User: The target is a cold shock domain-containing protein from Actinomycetota.

Target sequence: MQGKMLWFNEEKEHGFILTDEGERLYVHRDGFSPGEIPVGRCAHLAVQFEVVEENGERRASGVSAISKDPSPRARRRGASRAAS

Starting minibinder sequence: GLSPAEAARAIARVFRRNMRRLERIVRRVGGFDVESYRRRMGPATFDGLLDLQELIQEVIDHIPRTRRNRRLIRELYEAREELVQEYMRLKRQ

This is the structural model for those sequences.
Amino acid sequence: MQGKMLWFNEEKEHGFILTDEGERLYVHRDGFSPGEIPVGRCAHLAVQFEVVEENGERRASGVSAISKDPSPRARRRGASRAAS
Amino acid sequence: GLSPAEAARAIARVFRRNMRRLERIVRRVGGFDVESYRRRMGPATFDGLLDLQELIQEVIDHIPRTRRNRRLIRELYEAREELVQEYMRLKRQ
Repeated sequence: MQGKMLWFNEEKEHGFILTDEGERLYVHRDGFSPGEIPVGRCAHLAVQFEVVEENGERRASGVSAISKDPSPRARRRGASRAAS
Repeated sequence: GLSPAEAARAIARVFRRNMRRLERIVRRVGGFDVESYRRRMGPATFDGLLDLQELIQEVIDHIPRTRRNRRLIRELYEAREELVQEYMRLKRQ
């Protein structure tokens, strides 16, 4: 399933995804794949994920950025405009 | 857990409190049309709480990052977090 990050709060360790089907889907830090936790502002970051149900509540699991080519150097902000 | 009537009242209280909080902050910022935001809000339901948290995020995204607004921005982040926590609590219910 695909969508985009609405926001993620690093201190509180959670956020929301807008799925391509229009659902506002909760995500906890533990719902990200290893190394995929957003750093800094992530609004509009394209993601792929699975939906799971815990205690009757839907949430994202296995969340990772939709990126074809991992950057050879980490960039802190604004330097990359590669979509997809 | 809560009966359907109790849940509806709890959701309405959370919605009204947070809408009033957002309106108060937005009026202090200036340049936002509070009535336009209010008209965009649906009923006080679980989906209505999510609409409200997205509206708070929209304000966060558009508020000028001035020194004067620094405290107001912090208040907006706190408001969104508290709203999300109340939403999650009611959902677990």

All structures here are models of the binder with its target, so every binding outcome is a prediction rather than a measurement.

What does the binder change Y77→E do in the first trial?

Reply: Y77→E is predicted to weaken binding, so the starting design remains the reference. Y77, on binder helix 4, has no consistent contact with the target, and the glutamate variant cannot be placed reliably. Contacts do not explain the loss, though the tyrosine may support the binder's own fold.

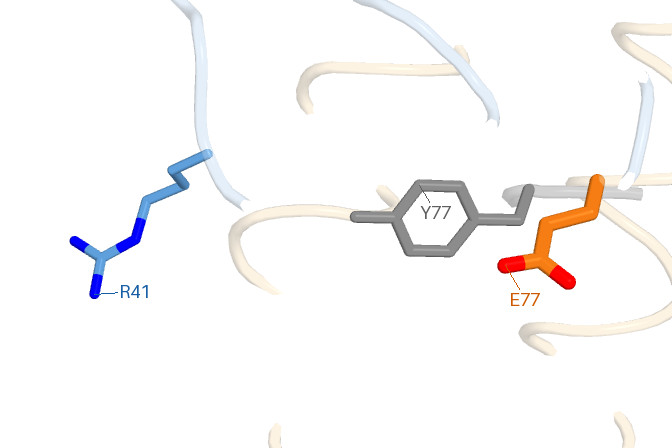
Y77→E near target R41, with the old side chain in gray, the new one in orange and the target in blue. Here and below, any dashes link polar atoms that lie close in one sampled model; a bond that most other predictions lack is treated as absent in the text.

User: What about R80→W, on the same helix?

Reply: Predicted affinity is far lower with R80→W, and the change is dropped. Binder R80 rests against target W7, whereas the variant has no dependable binding position. Arginine's flexible chain and flat, positive tip suit an aromatic face, a fit that a rigid double ring may be unable to copy.

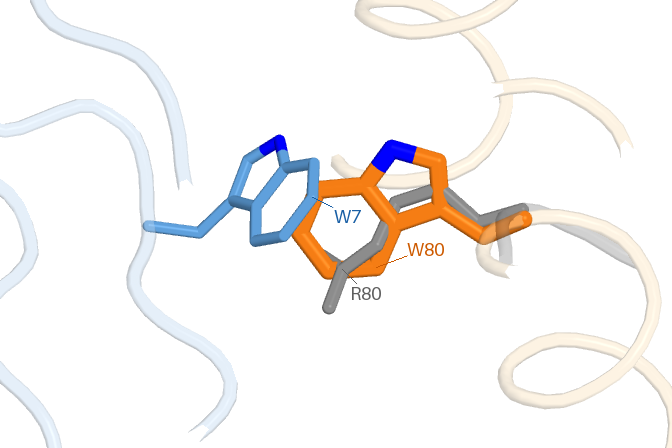
R80→W beside target W7, with the variant laid onto the earlier design's pose.

User: How does E54→W fare?

Reply: E54→W brings a large predicted loss, so E54 stays. From binder helix 3, the glutamate lies against target R24 and forms a salt bridge with it. Tryptophan removes the charge and adds bulk, either of which could be why the modeled complex becomes uncertain.

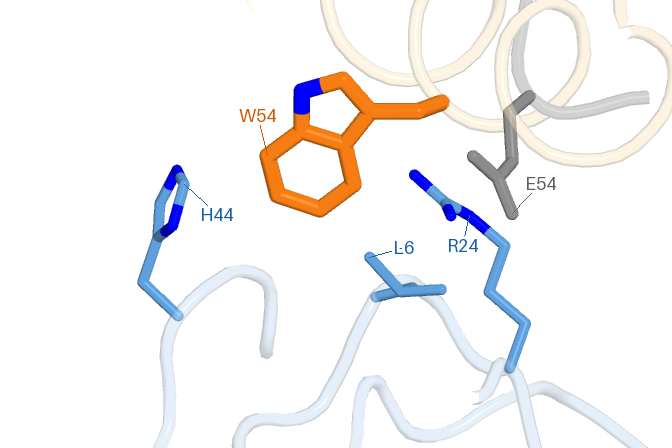
E54→W with target L6, R24 and H44.

User: And Y37→A?

Reply: Y37→A is predicted to strengthen binding, and this design becomes the reference. Neither residue at this helix 2 position makes lasting contact with the target. Elsewhere, binder Q53 loses its hydrogen bond to target W7. The contacts offer no clear reason for the gain, which may come indirectly from how the binder's helices settle together.

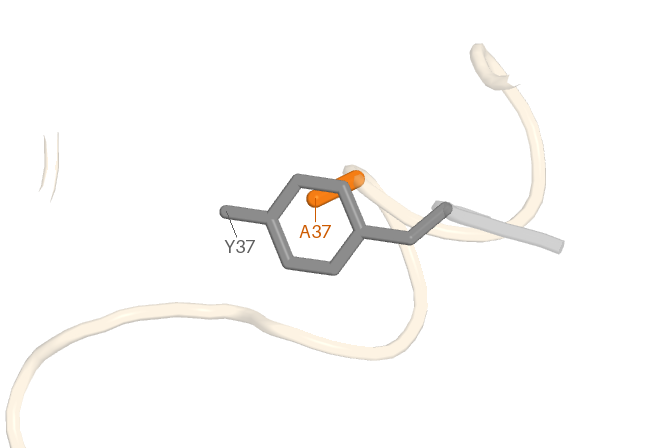
Y37→A, with no target residue close enough to draw.

User: With A37 in place, what does R80→Y do?

Reply: R80→Y is predicted to weaken binding sharply and is not kept. It replaces the arginine lying on target W7, and no convincing complex emerges. Since tyrosine fares like tryptophan, the site seems to prefer arginine's charge or flexibility to an aromatic ring.

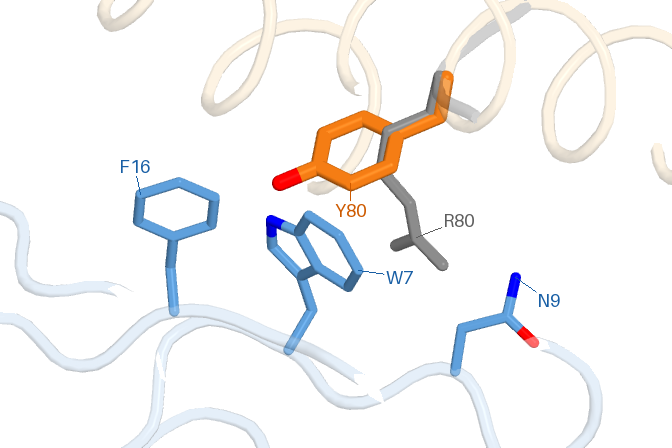
R80→Y laid onto the earlier design's pose, with target W7, N9 and F16.

User: What happens with I60→A?

Reply: Predicted affinity falls steeply with I60→A, leaving the reference unchanged. I60, on binder helix 3, only grazes target R41, yet the alanine variant has no well-defined placement. So light a contact hardly explains the result. The isoleucine may instead brace the helices that form the binding face.

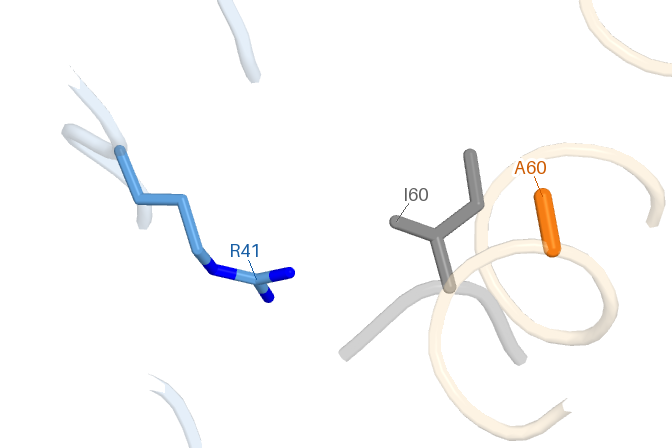
I60→A near target R41.

User: How about E54→I?

Reply: E54→I gives a large predicted loss and is set aside. In the reference, binder E54 sits against target L6 and R24, with a salt bridge to the latter. Isoleucine could in principle suit the leucine, but the variant cannot be positioned with confidence. Similar results from differently sized uncharged residues suggest that the negative charge matters.

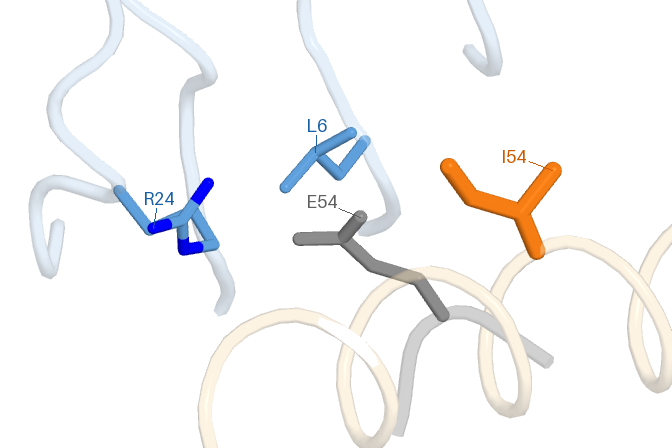
E54→I with target L6 and R24.

User: What does V84→W do?

Reply: With V84→W, predicted affinity is much lower, so valine stays. V84, on binder helix 4, nestles against target W7, and the variant yields no trustworthy arrangement. Tryptophan may be too large or the wrong shape for this aromatic patch.

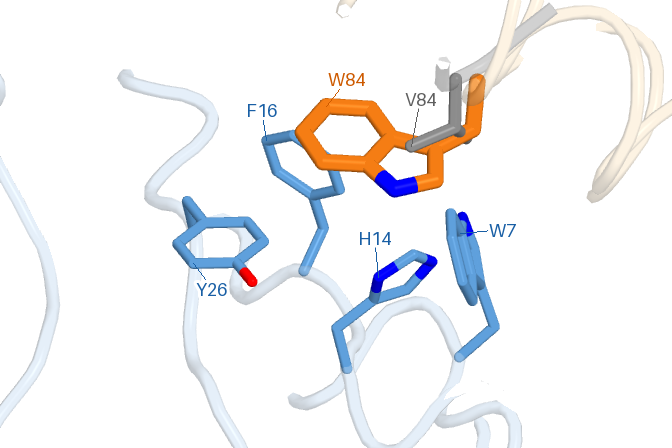
V84→W among target W7, H14, F16 and Y26.

User: And V84→S at the same position?

Reply: V84→S is also predicted to weaken binding greatly and is discarded. The way this variant meets the target is unresolved. Small, polar serine probably cannot replace the nonpolar surface that valine presents to target W7.

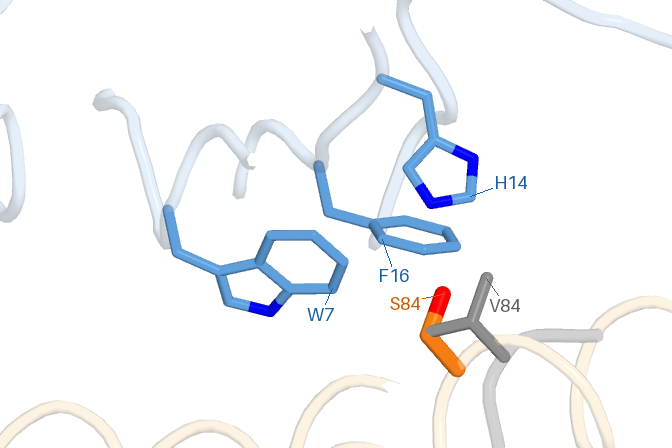
V84→S with target W7, H14 and F16.

User: What comes of Q57→S?

Reply: Q57→S produces a large predicted gain and joins Y37→A in the reference. On binder helix 3, serine touches target W7, as glutamine does. Binder V84 now also reaches target F16, and binder R65 no longer sits near the like-charged target R41, although binder D47 loses its salt bridge to target R24. The shorter side chain may let the binder seat better on the aromatic patch, with less charge repulsion.

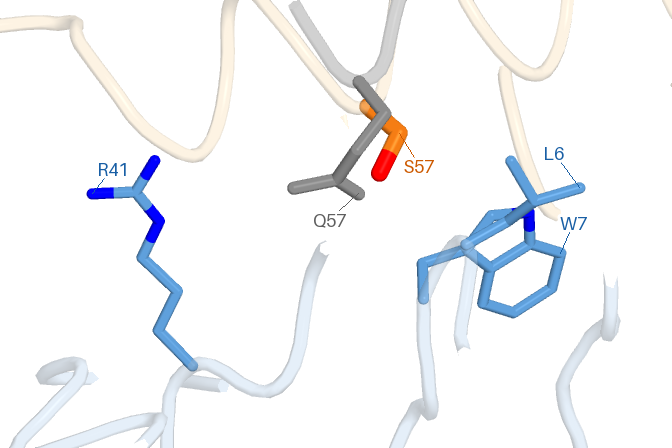
Q57→S with target L6, W7 and R41.

User: How does D51→W compare with that reference?

Reply: Predicted affinity is lower with D51→W, so D51 is retained. This helix 3 aspartate forms a salt bridge with target R24, which tryptophan merely brushes. Binder D47 also loses its backbone hydrogen bond to R24, binder E54 its packing against R24, and binder D61 its packing against target R41. Binder Q53 regains its hydrogen bond to target W7, but that apparently cannot offset the disturbance to the acidic residues.

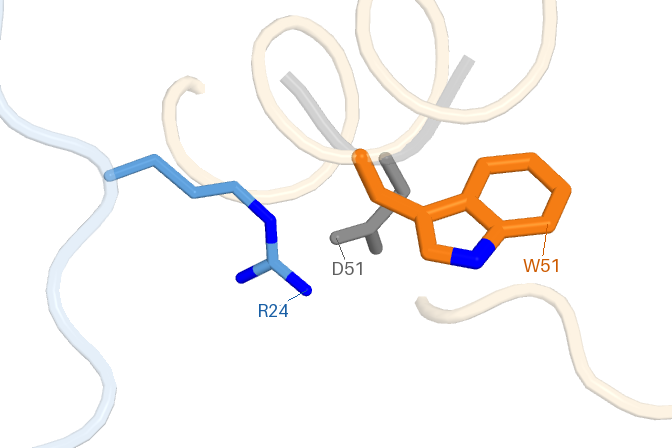
D51→W beside target R24.

User: What about R92→K?

Reply: R92→K leaves predicted affinity about the same, and the reference keeps arginine. R92, at the end of binder helix 4, forms a salt bridge with target E57. Lysine lies against that glutamate without the bridge, which suggests that the exact pairing matters little.

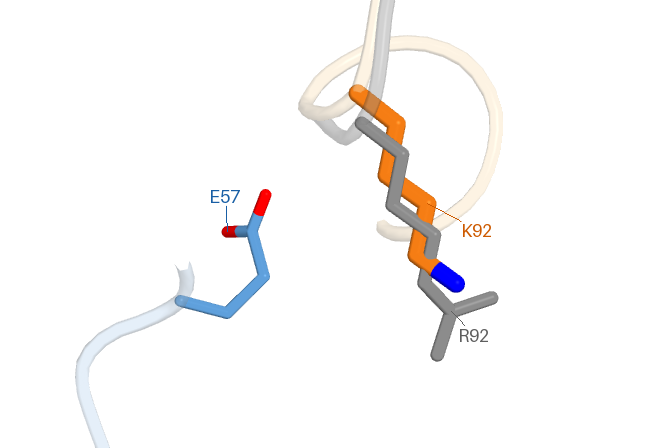
R92→K beside target E57.

User: What is the result of Q53→Y?

Reply: A large predicted loss follows from Q53→Y, and it is not adopted. In the reference, Q53 on binder helix 3 fits against target W7 and F16. With tyrosine, the binder's placement becomes doubtful, perhaps because a broad, rigid ring crowds those aromatics.

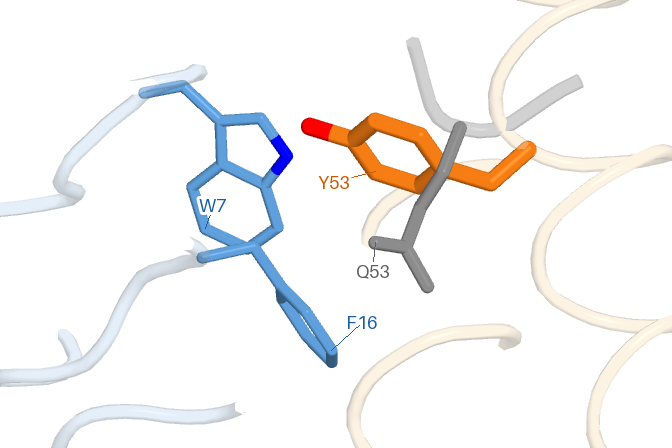
Q53→Y with target W7 and F16.

User: And Q53→M?

Reply: Q53→M is predicted to strengthen binding and enters the reference alongside Y37→A and Q57→S. Methionine touches target W7 and F16 more lightly than glutamine does. Meanwhile, binder D47 recovers its salt bridge to target R24, and binder V84 loses contact with target F16. Tighter local packing is therefore not the explanation. A flexible, nonpolar chain may be easier to bury than a polar amide and easier to accommodate than tyrosine.

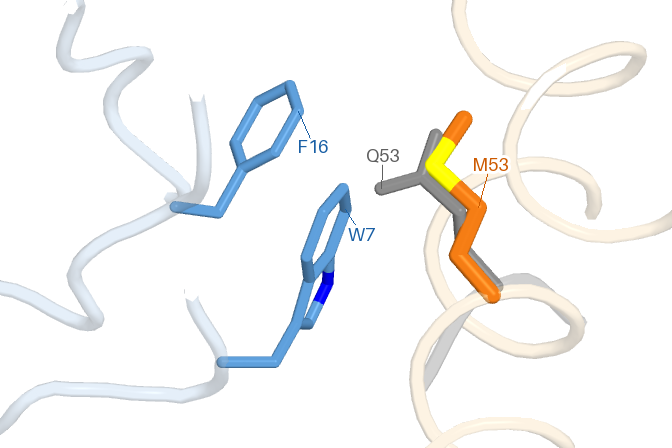
Q53→M with target W7 and F16.

User: What does E6→A do?

Reply: Predicted binding is essentially unchanged by E6→A, which is not carried forward. Neither glutamate nor alanine at this position on binder helix 1 has a persistent contact with the target, consistent with the neutral result.

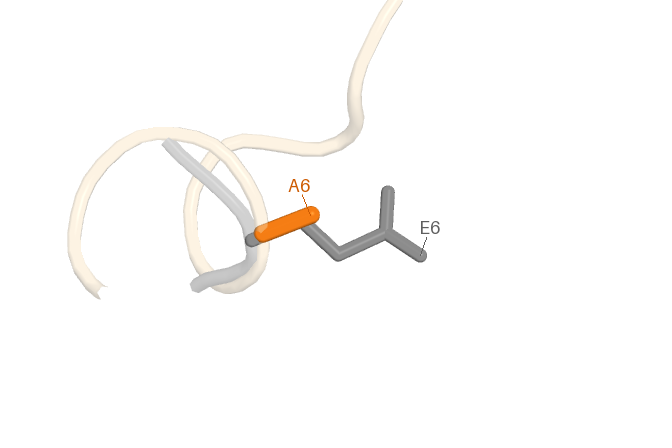
E6→A, with no target residue near enough to show.

User: How does V84→F fare?

Reply: V84→F gives neither a clear predicted gain nor a loss, so the reference stands. Binder V84 now contacts target W7 and H14, and phenylalanine extends this to F16 and Y26. However, binder D47 loses its salt bridge to target R24, and binder R92 comes near the like-charged target R59. These effects may cancel. The position can evidently hold more than valine, though the tryptophan trial uses an earlier reference and is not directly comparable.

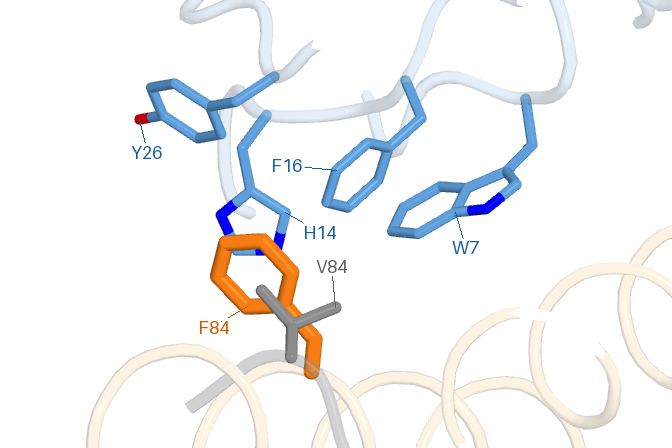
V84→F among target W7, H14, F16 and Y26.

User: What about R92→A?

Reply: Predicted affinity holds roughly steady with R92→A, and the change is not taken up. Binder R92 leans on target E57 and forms a salt bridge with it, while alanine scarcely reaches it. Together with the lysine result, this suggests that the bridge adds little, as is common for charge pairs exposed to water.

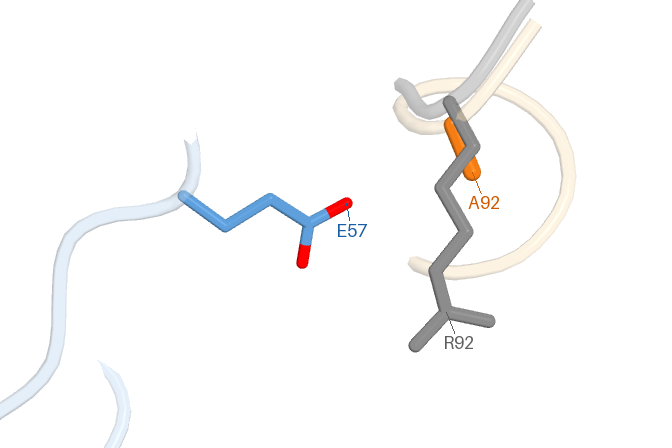
R92→A beside target E57.

User: Which design is best overall?

Reply: It is the one carrying Y37→A + Q57→S + Q53→M. Its predicted affinity is far higher than the starting design's, and its interface is modeled with confidence.

Final sequence: GLSPAEAARAIARVFRRNMRRLERIVRRVGGFDVESARRRMGPATFDGLLDLMELISEVIDHIPRTRRNRRLIRELYEAREELVQEYMRLKRQ

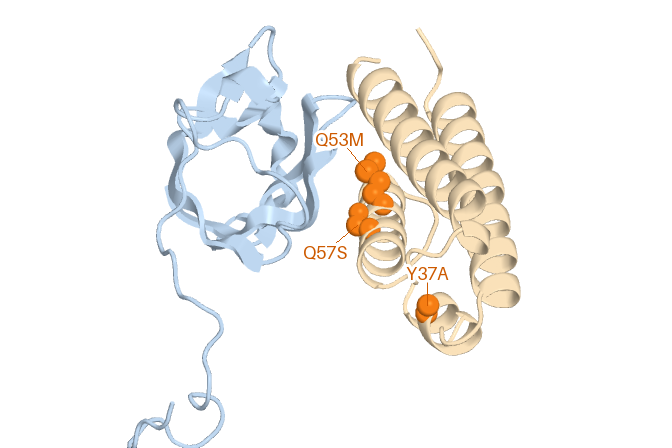
The whole final complex, with the target in pale blue, the binder in pale orange and the side chains that differ from the start as orange spheres.

User: What does this target want from a binder?

Reply: The predictions favor a face, built here from helices 3 and 4, that covers the target's aromatic patch and offers acidic side chains to target R24. Binder D47, D51 and E54 all form salt bridges with that arginine, and the hydrophobic replacements tried at 51 and 54 lower predicted affinity. Further along helix 3, binder D61 meets target R41 through packing and a backbone hydrogen bond.

Around target W7, the favored binder residues are a small serine at 57, a flexible, nonpolar methionine at 53, arginine at 80, and valine or phenylalanine at 84. Binder L50 and Y87 cover target F16, binder M88 rests on target Y26, and binder E81 touches target K12 and hydrogen bonds to target H14, though no trial tests these positions. Residues with little or no target contact count too: the predictions prefer alanine at binder position 37 and keeping I60 and Y77, while positions 6 and 92 tolerate the changes tried.

The predictions argue against assuming that an aromatic target surface calls for more aromatic rings. Tyrosine at 53, tyrosine or tryptophan at 80, and tryptophan at 84 all bring large predicted losses, and phenylalanine at 84 only breaks even. They also disfavor a small polar residue at 84 and giving up the negative charges that face target R24.